Fitting a nanobody to a strand edge lined with charges

An exposed strand edge asks a binder to replace the hydrogen bonds its backbone could make with water, while covering nearby greasy side chains and accommodating charged ones. That is the problem on this target, a putative Se/S carrier protein-like domain-containing protein from Bacillota, where a strand and a neighboring helix mix tyrosine and leucine with lysine and acidic residues. All structures and binding effects here are inferred by computation, not observed.

Target: MKYNYITFKSVSFAMKAESILKKKGMDYKTIPVPRSISSDCGISIRFKKEDYKEIEFLLKGVYEKIYLDLEIK

Starting nanobody: QVQLQESGGGLVQAGGSLRLSCAASERGSKIIVYGWFRQGPGKEREFAAAIIVSLDITYYADSVKGRFTISRDNDKNTVYLQMNSLKPDDTAVYYCAADKVFVATGNGWDPEFGYWGQGTQVTVSS

Predicted structure:
């Protein structure tokens, strides 16, 4: 299975990101960071690949990394 | 396993054009991103262009923006770099790179790619 994830440097950044995406009505899920990703914050956001460009723009300065097509077992 | 083979390099006069090709051994549906990098004489390898193939989103280094165009042929697992208005400073070995995952960072994207070609020489004479 391949999914798209956003990681953050802290819970504060993750909460800020969720607030922004919710206000904009973006389709997302807040989930634990997949085990294949190393991150200081254990919270990630999963999103639809088609929304990548808008999400990257909205979360500039907030996200640590955005992964597209990350394979999960 | 992805194997990448560049072609189309050569000698060209300043102001001229050249098109590089990169053929991938794996079906394109598994590769999400292709990139072109270049290494000039005595310089570090640097980013030139990238494309997220499923989204047709392109990225360019400032030094090539407006002169180079990255594109793809979905049916043939082939990516191209059209290089126009070439300058002597464009002289470099050009490398094709690819990955099955794309990673963006605070500066737009992560330049570390998992698969690399062997490179093709481009020489621009004055």
């Amino acid at each position: 299975m391949k999914y798209n994830y956003i990681t953050f440097k802290s819970v504060s950044f993750a909460m800020k990101a969720e607030s922004i995406l919710k206000k904009k009505g973006m389709d997302y899920k807040t989930i634990p960071v997949p085990r294949s990703i190393s991150s200081d914050c254990g919270i990630s956001i999963r999103f639809k690949k088609e929304d990548y460009k808008e999400i990257e723009f909205l979360l500039k300065g907030v996200y640590e990394k955005i992964y597209l097509d990350l394979e999960i077992k | 396993q992805v194997q990448l083979q560049e072609s189309g390099g050569g000698l060209v006069q300043a102001g001229g054009s050249l098109r590089l090709s990169c053929a991938a051994s794996e079906r394109g549906s598994k590769i999400i991103v292709y990139g072109w990098f270049r290494q000039g004489p005595g310089k570090e390898r640097e980013f030139a262009a990238a494309i997220i193939v499923s989204l047709d989103i392109t990225y360019y280094a400032d030094s090539v923006k407006g002169r180079f165009t990255i594109s793809r042929d979905n049916d043939k697992n082939t990516v191209y770099l059209q290089m126009n208005s070439l300058k002597p400073d464009d002289t470099a070995v050009y490398y094709c790179a690819a990955d099955k995952v794309f990673v963006a960072t605070g500066n737009g994207w992560d330049p570390e790619f998992g698969y690399w070609g062997q490179g093709t020489q481009v020489t621009v004479s004055s």

Numbering runs sequentially along each chain, with no antibody scheme. The binder's CDR3 lies along the target strand, with F102 and A104 forming backbone hydrogen bonds to the target's L68 and I66. CDR2 meets the helix at the target's K49 and Y52, and I32 of CDR1 rests on its L68 and D69. Each mutant is built on and compared with the reference, the best design so far, initially this one.

S54->W/V103->L/G106->A is a far poorer predicted binder. In the reference, S54 hydrogen-bonds to the target's K49, V103 lies against its K65 and Y67, and G106 grazes its Y63 and E64. All three side chains grow, so crowding is plausible, but the mutant has no reliable pose to check.

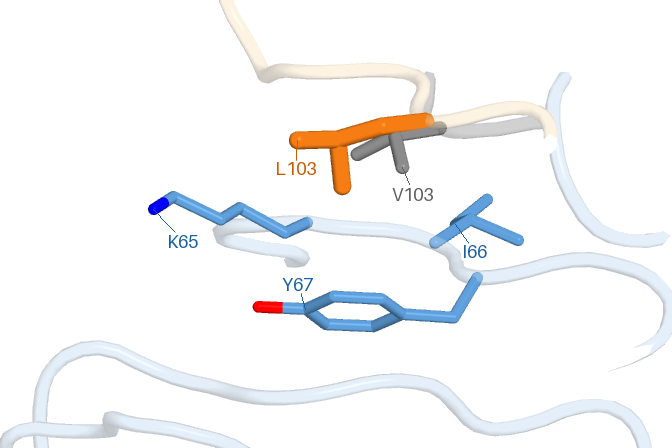
V103->L beside the target's K65, I66 and Y67, with the old side chain gray, the new one orange and target residues blue. Dashes in these pictures mark polar contacts in a single prediction; only those that persist from model to model count as bonds in the text.

K30->S/D99->N/V103->I is a better predicted binder and becomes the reference. I103 keeps valine's contacts with the target's K65 and Y67, adding a carbon while retaining the beta branching that suits strands. S30 gains a backbone hydrogen bond to the target's K2, and position 99 has no lasting contact either way. The binder's I52 and F102 slip off the target's Y52. No single mutation can claim the gain.

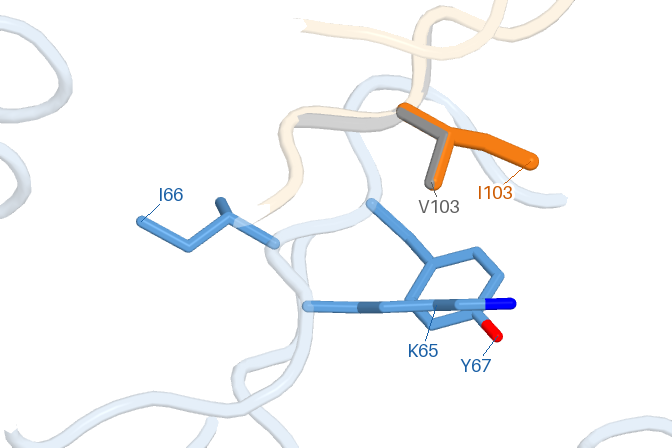
V103->I with the target's K65, I66 and Y67.

I103->R alone gives a far poorer predicted binder, with no dependable pose. Isoleucine covered the target's K65 and Y67, whereas arginine would bring positive charge next to that lysine. The position probably needs a compact, nonpolar side chain.

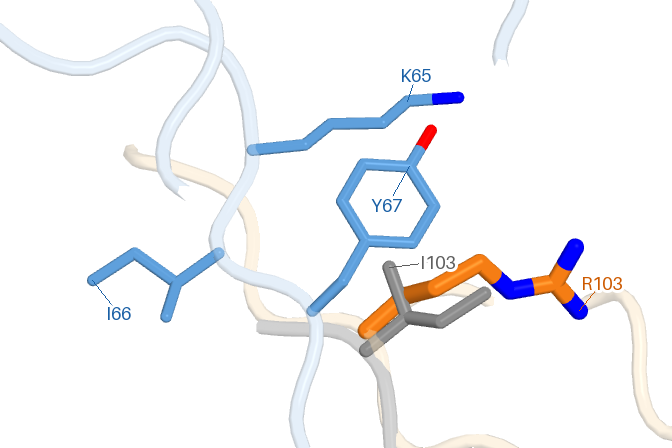
I103->R with the target's K65, I66 and Y67.

With G28->L/K100->R, the design is a better predicted binder, and both mutations carry forward. The contacts do not explain why. Position 28 stays clear of the target, R100 puts positive charge near the target's K2 where lysine only brushed the surface, and S30 loses its hydrogen bond.

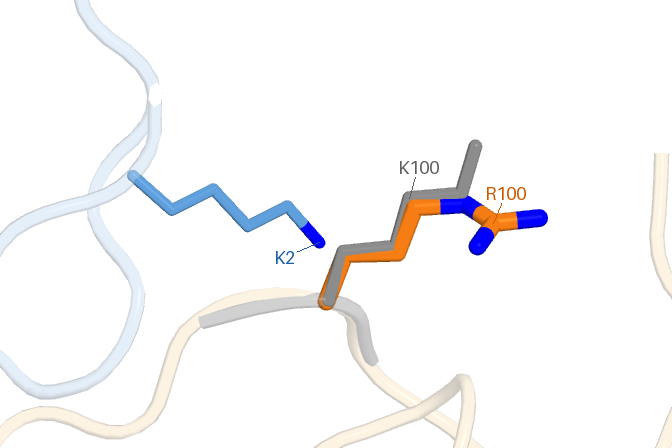
K100->R near the target's K2.

V33->A/V53->L makes a far poorer predicted binder. Neither position holds a steady target contact before or after, and nearby CDR2 residues even gain contacts. These valines may support the shape of the loops, though that is only an inference.

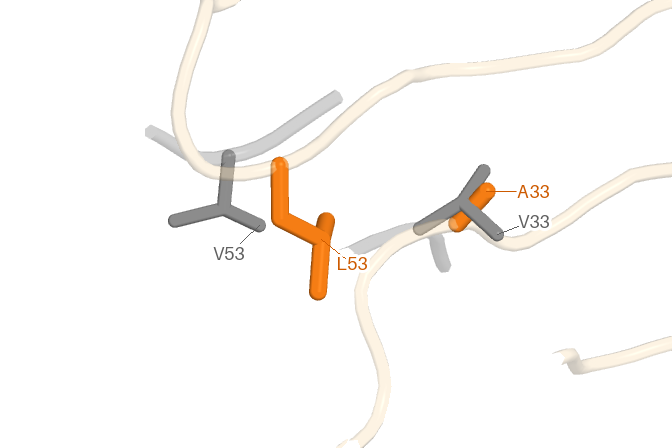
V33->A/V53->L, with no target residue close enough to draw.

A104->L is a poorer predicted binder. The backbone hydrogen bond to the target's I66 survives, but where alanine sat against the target's Y52, leucine leans on its acidic E56. The binder's I103 also loses touch with the target's K65. Despite new contacts elsewhere, the larger side chain seems a worse fit.

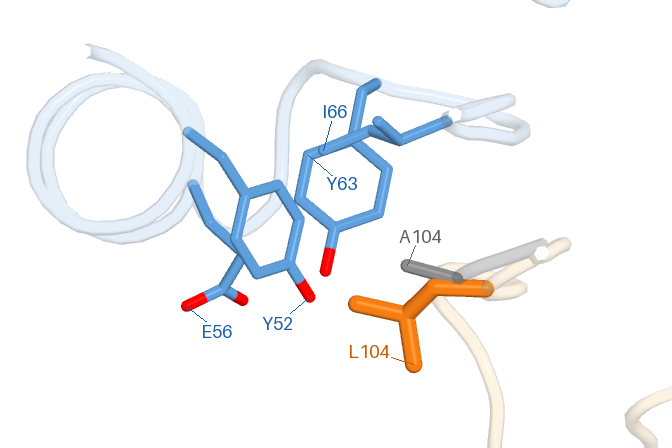
A104->L among the target's Y52, E56, Y63 and I66.

Next, S54->D/A104->L yields a poorer predicted binder. S54, by now only grazing the target's K49, gives way to an aspartate that forms a salt bridge with it but sits near the target's negative D69. L104 again leaves the target's Y52, this time for E56 and Y63, and I103 again loses its contact with that chain's K65.

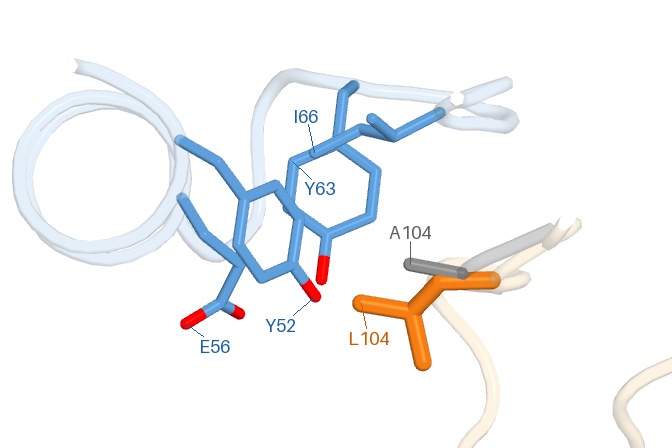
A104->L in the double mutant, with the target's Y52, E56, Y63 and I66.

S54->D by itself is also a poorer predicted binder. It makes the same salt bridge to the target's K49, with the same approach to D69. Repulsion and the cost of stripping water from a carboxylate may outweigh the attraction.

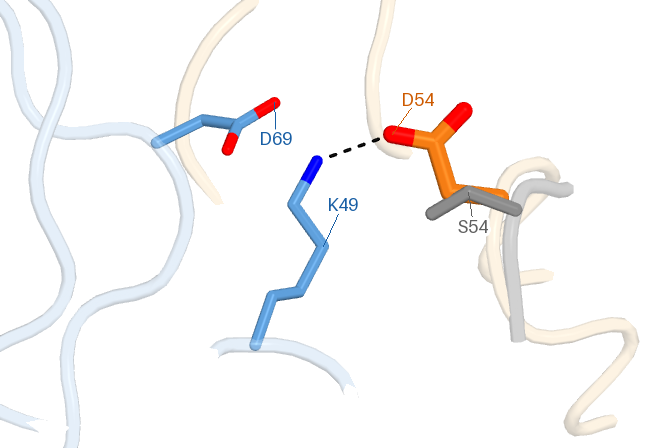
S54->D with the target's K49 and D69.

The combination S54->D/A104->L/N107->R is a poorer predicted binder. D54 and L104 repeat their contacts from the double mutant, and the binder's I32 comes away from the target's L68. Position 107 finds no steady partner as asparagine or arginine, so it offers no visible compensation.

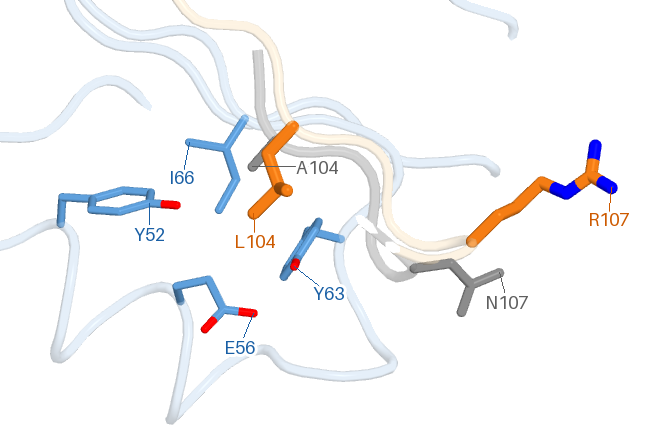
A104->L and N107->R, with the target's Y52, E56, Y63 and I66.

S54->R/V101->L/F102->M produces a far poorer predicted binder. No credible pose emerges. Arginine would face the target's positive K49, while the other mutations alter the side chains covering its L70 and L68. Any of these could be responsible.

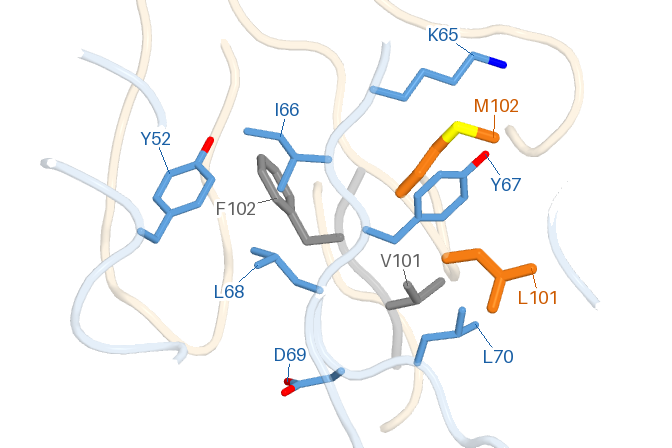
V101->L and F102->M beside the target's Y52 and residues K65 through L70.

For I32->Y/L55->I, the result is a far poorer predicted binder, again without a trustworthy pose. In the reference, I32 touches the target's K49, L68 and D69, and L55 covers its K49 and Y52. A bulky ring and a shifted branch point may fit badly around that shared lysine.

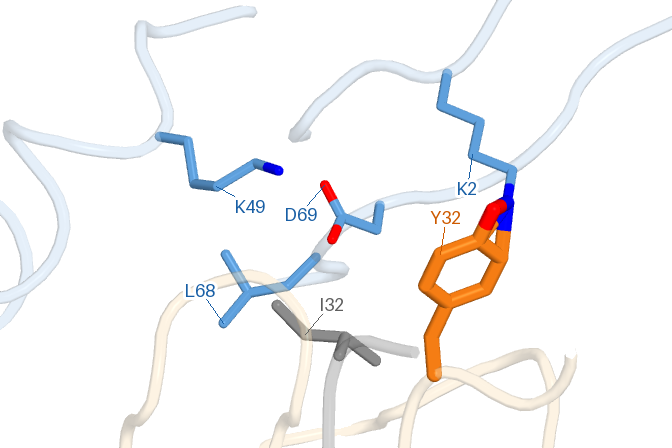
I32->Y with the target's K2, K49, L68 and D69.

R100->Y/F102->V is a far poorer predicted binder. Tyrosine removes the positive charge near the target's K2 but only skims its D69. V102 keeps the backbone bond and packing with the target's L68, yet the binder's I32 comes off L68 and its A104 off the target's Y52. Perhaps the phenyl ring helps organize the surrounding packing.

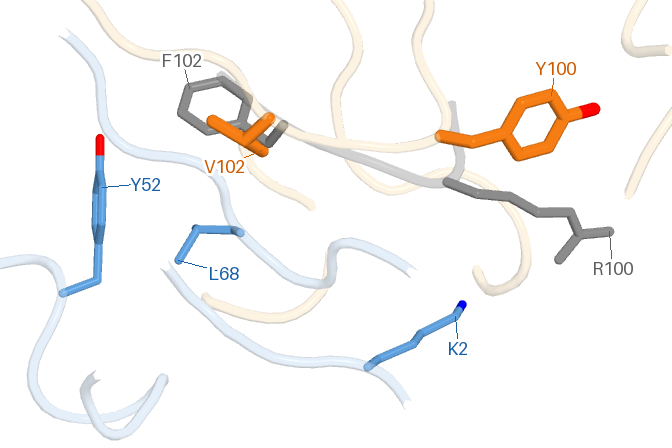
R100->Y and F102->V with the target's K2, Y52 and L68.

I32->V/L55->M/G106->Y comes out as a far poorer predicted binder. The shorter V32 gives up the target's K49 and L68, keeping D69, and M55 holds the target's K49 but loses Y52. Y106 gains packing on the target's G61 and a backbone hydrogen bond to its E64, which apparently cannot repay the lost hydrophobic cover.

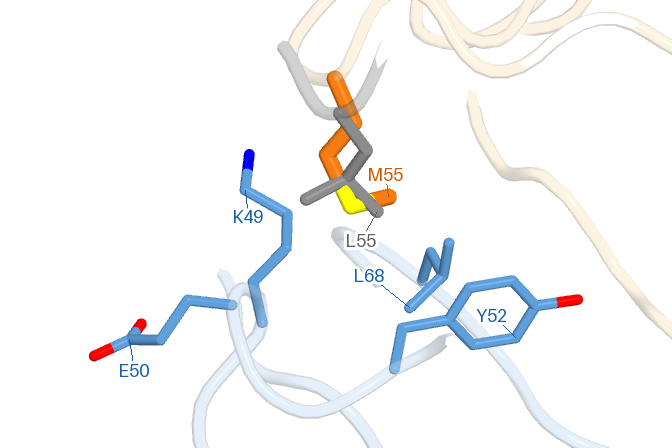
L55->M with the target's K49, E50, Y52 and L68.

W109->M is a better predicted binder and takes over as the reference. Neither side chain makes steady contact with the target, but the binder's I52 now packs against the target's L68, and G106 forms a backbone hydrogen bond to its Y63. Removing the bulky indole may let the loops settle more closely.

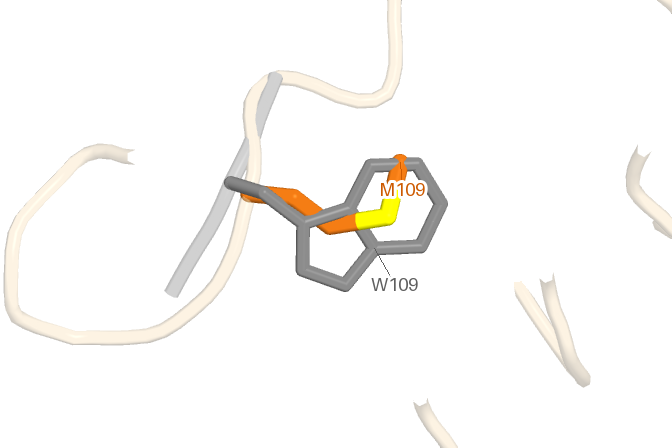
W109->M, with no target residue near enough to draw.

Trimming CDR2 with I57->A leaves a poorer predicted binder. Isoleucine lay across the target's Y52 and K53, while alanine hardly reaches K53. New contacts elsewhere, including a backbone hydrogen bond from L55 to that lysine, do not seem to replace the nonpolar surface.

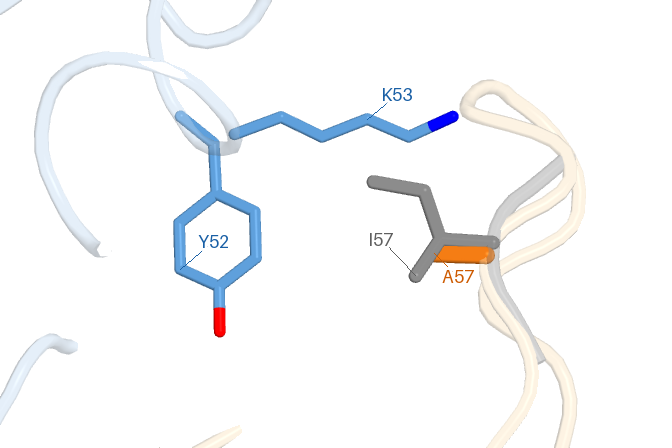
I57->A with the target's Y52 and K53.

L55->D/V101->E is a far poorer predicted binder, and its pose is unresolved. L55 covered the target's K49 and Y52, and V101 its Y67 and L70. Carboxylates are probably costly against these largely nonpolar surfaces, even with a lysine close by.

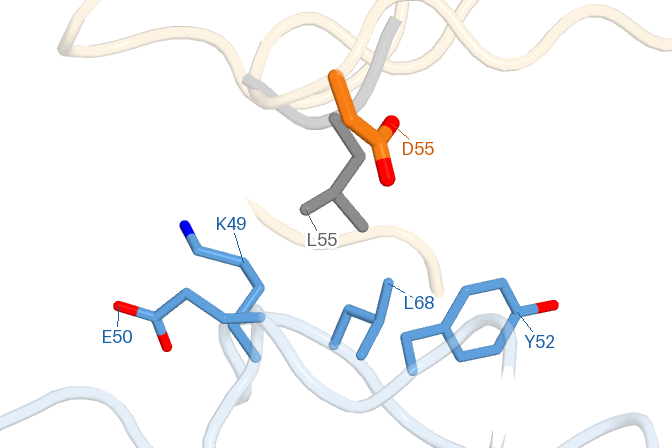
L55->D laid onto the earlier design's pose, with the target's K49, E50, Y52 and L68.

Y59->M/R100->D/F102->L proves a far poorer predicted binder. Methionine cannot make tyrosine's hydrogen bond to the target's Y52, and D100 forms no salt bridge with its K2. L102 keeps the contacts with the target's L68 and reaches Y52, but I57 loses its hold on that ring. Weaker cover of Y52 may contribute, though the mutations cannot be separated.

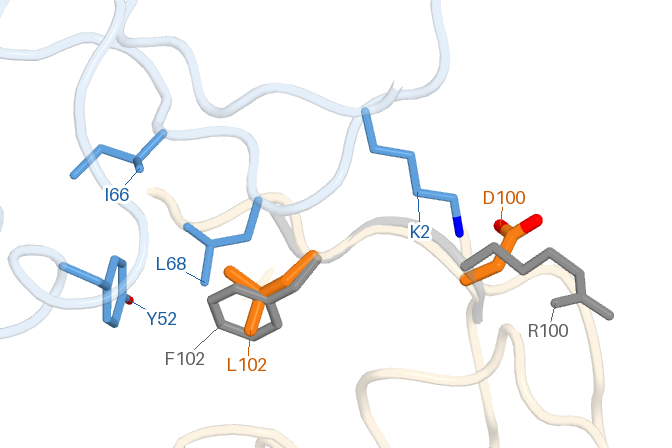
R100->D and F102->L with the target's K2, Y52, I66 and L68.

The best design overall carries G28->L/K30->S/D99->N/K100->R/V103->I/W109->M. It is a far better predicted binder than the start, with a confidently modelled interface.

Final nanobody: QVQLQESGGGLVQAGGSLRLSCAASERLSSIIVYGWFRQGPGKEREFAAAIIVSLDITYYADSVKGRFTISRDNDKNTVYLQMNSLKPDDTAVYYCAANRVFIATGNGMDPEFGYWGQGTQVTVSS

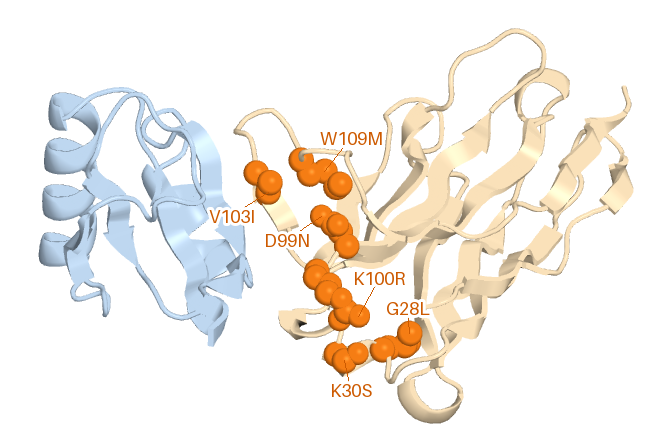
The final complex, with the target pale blue, the binder pale orange and side chains that differ from the start as orange spheres.

The predictions favor a CDR3 whose backbone pairs with the target strand at L68 and I66 and reaches Y63. Along it, they favor a compact, beta-branched hydrophobe at 103 over the target's K65 and Y67, a small alanine at 104 against its Y52, and methionine over tryptophan at 109. On the helix, they favor I57 covering the target's Y52 and K53, and serine over aspartate at 54.

The binder's I32, L55 and V101 supply further aliphatic cover, F102 an aromatic ring on the target's L68, and Y59 a hydrogen bond to its Y52. These look worth keeping, as do V33 and V53, although each was changed only alongside other mutations. The predictions argue against charge on the hydrophobic contacts, extra bulk at 104, and chasing a salt bridge to the target's K49 with D69 so close.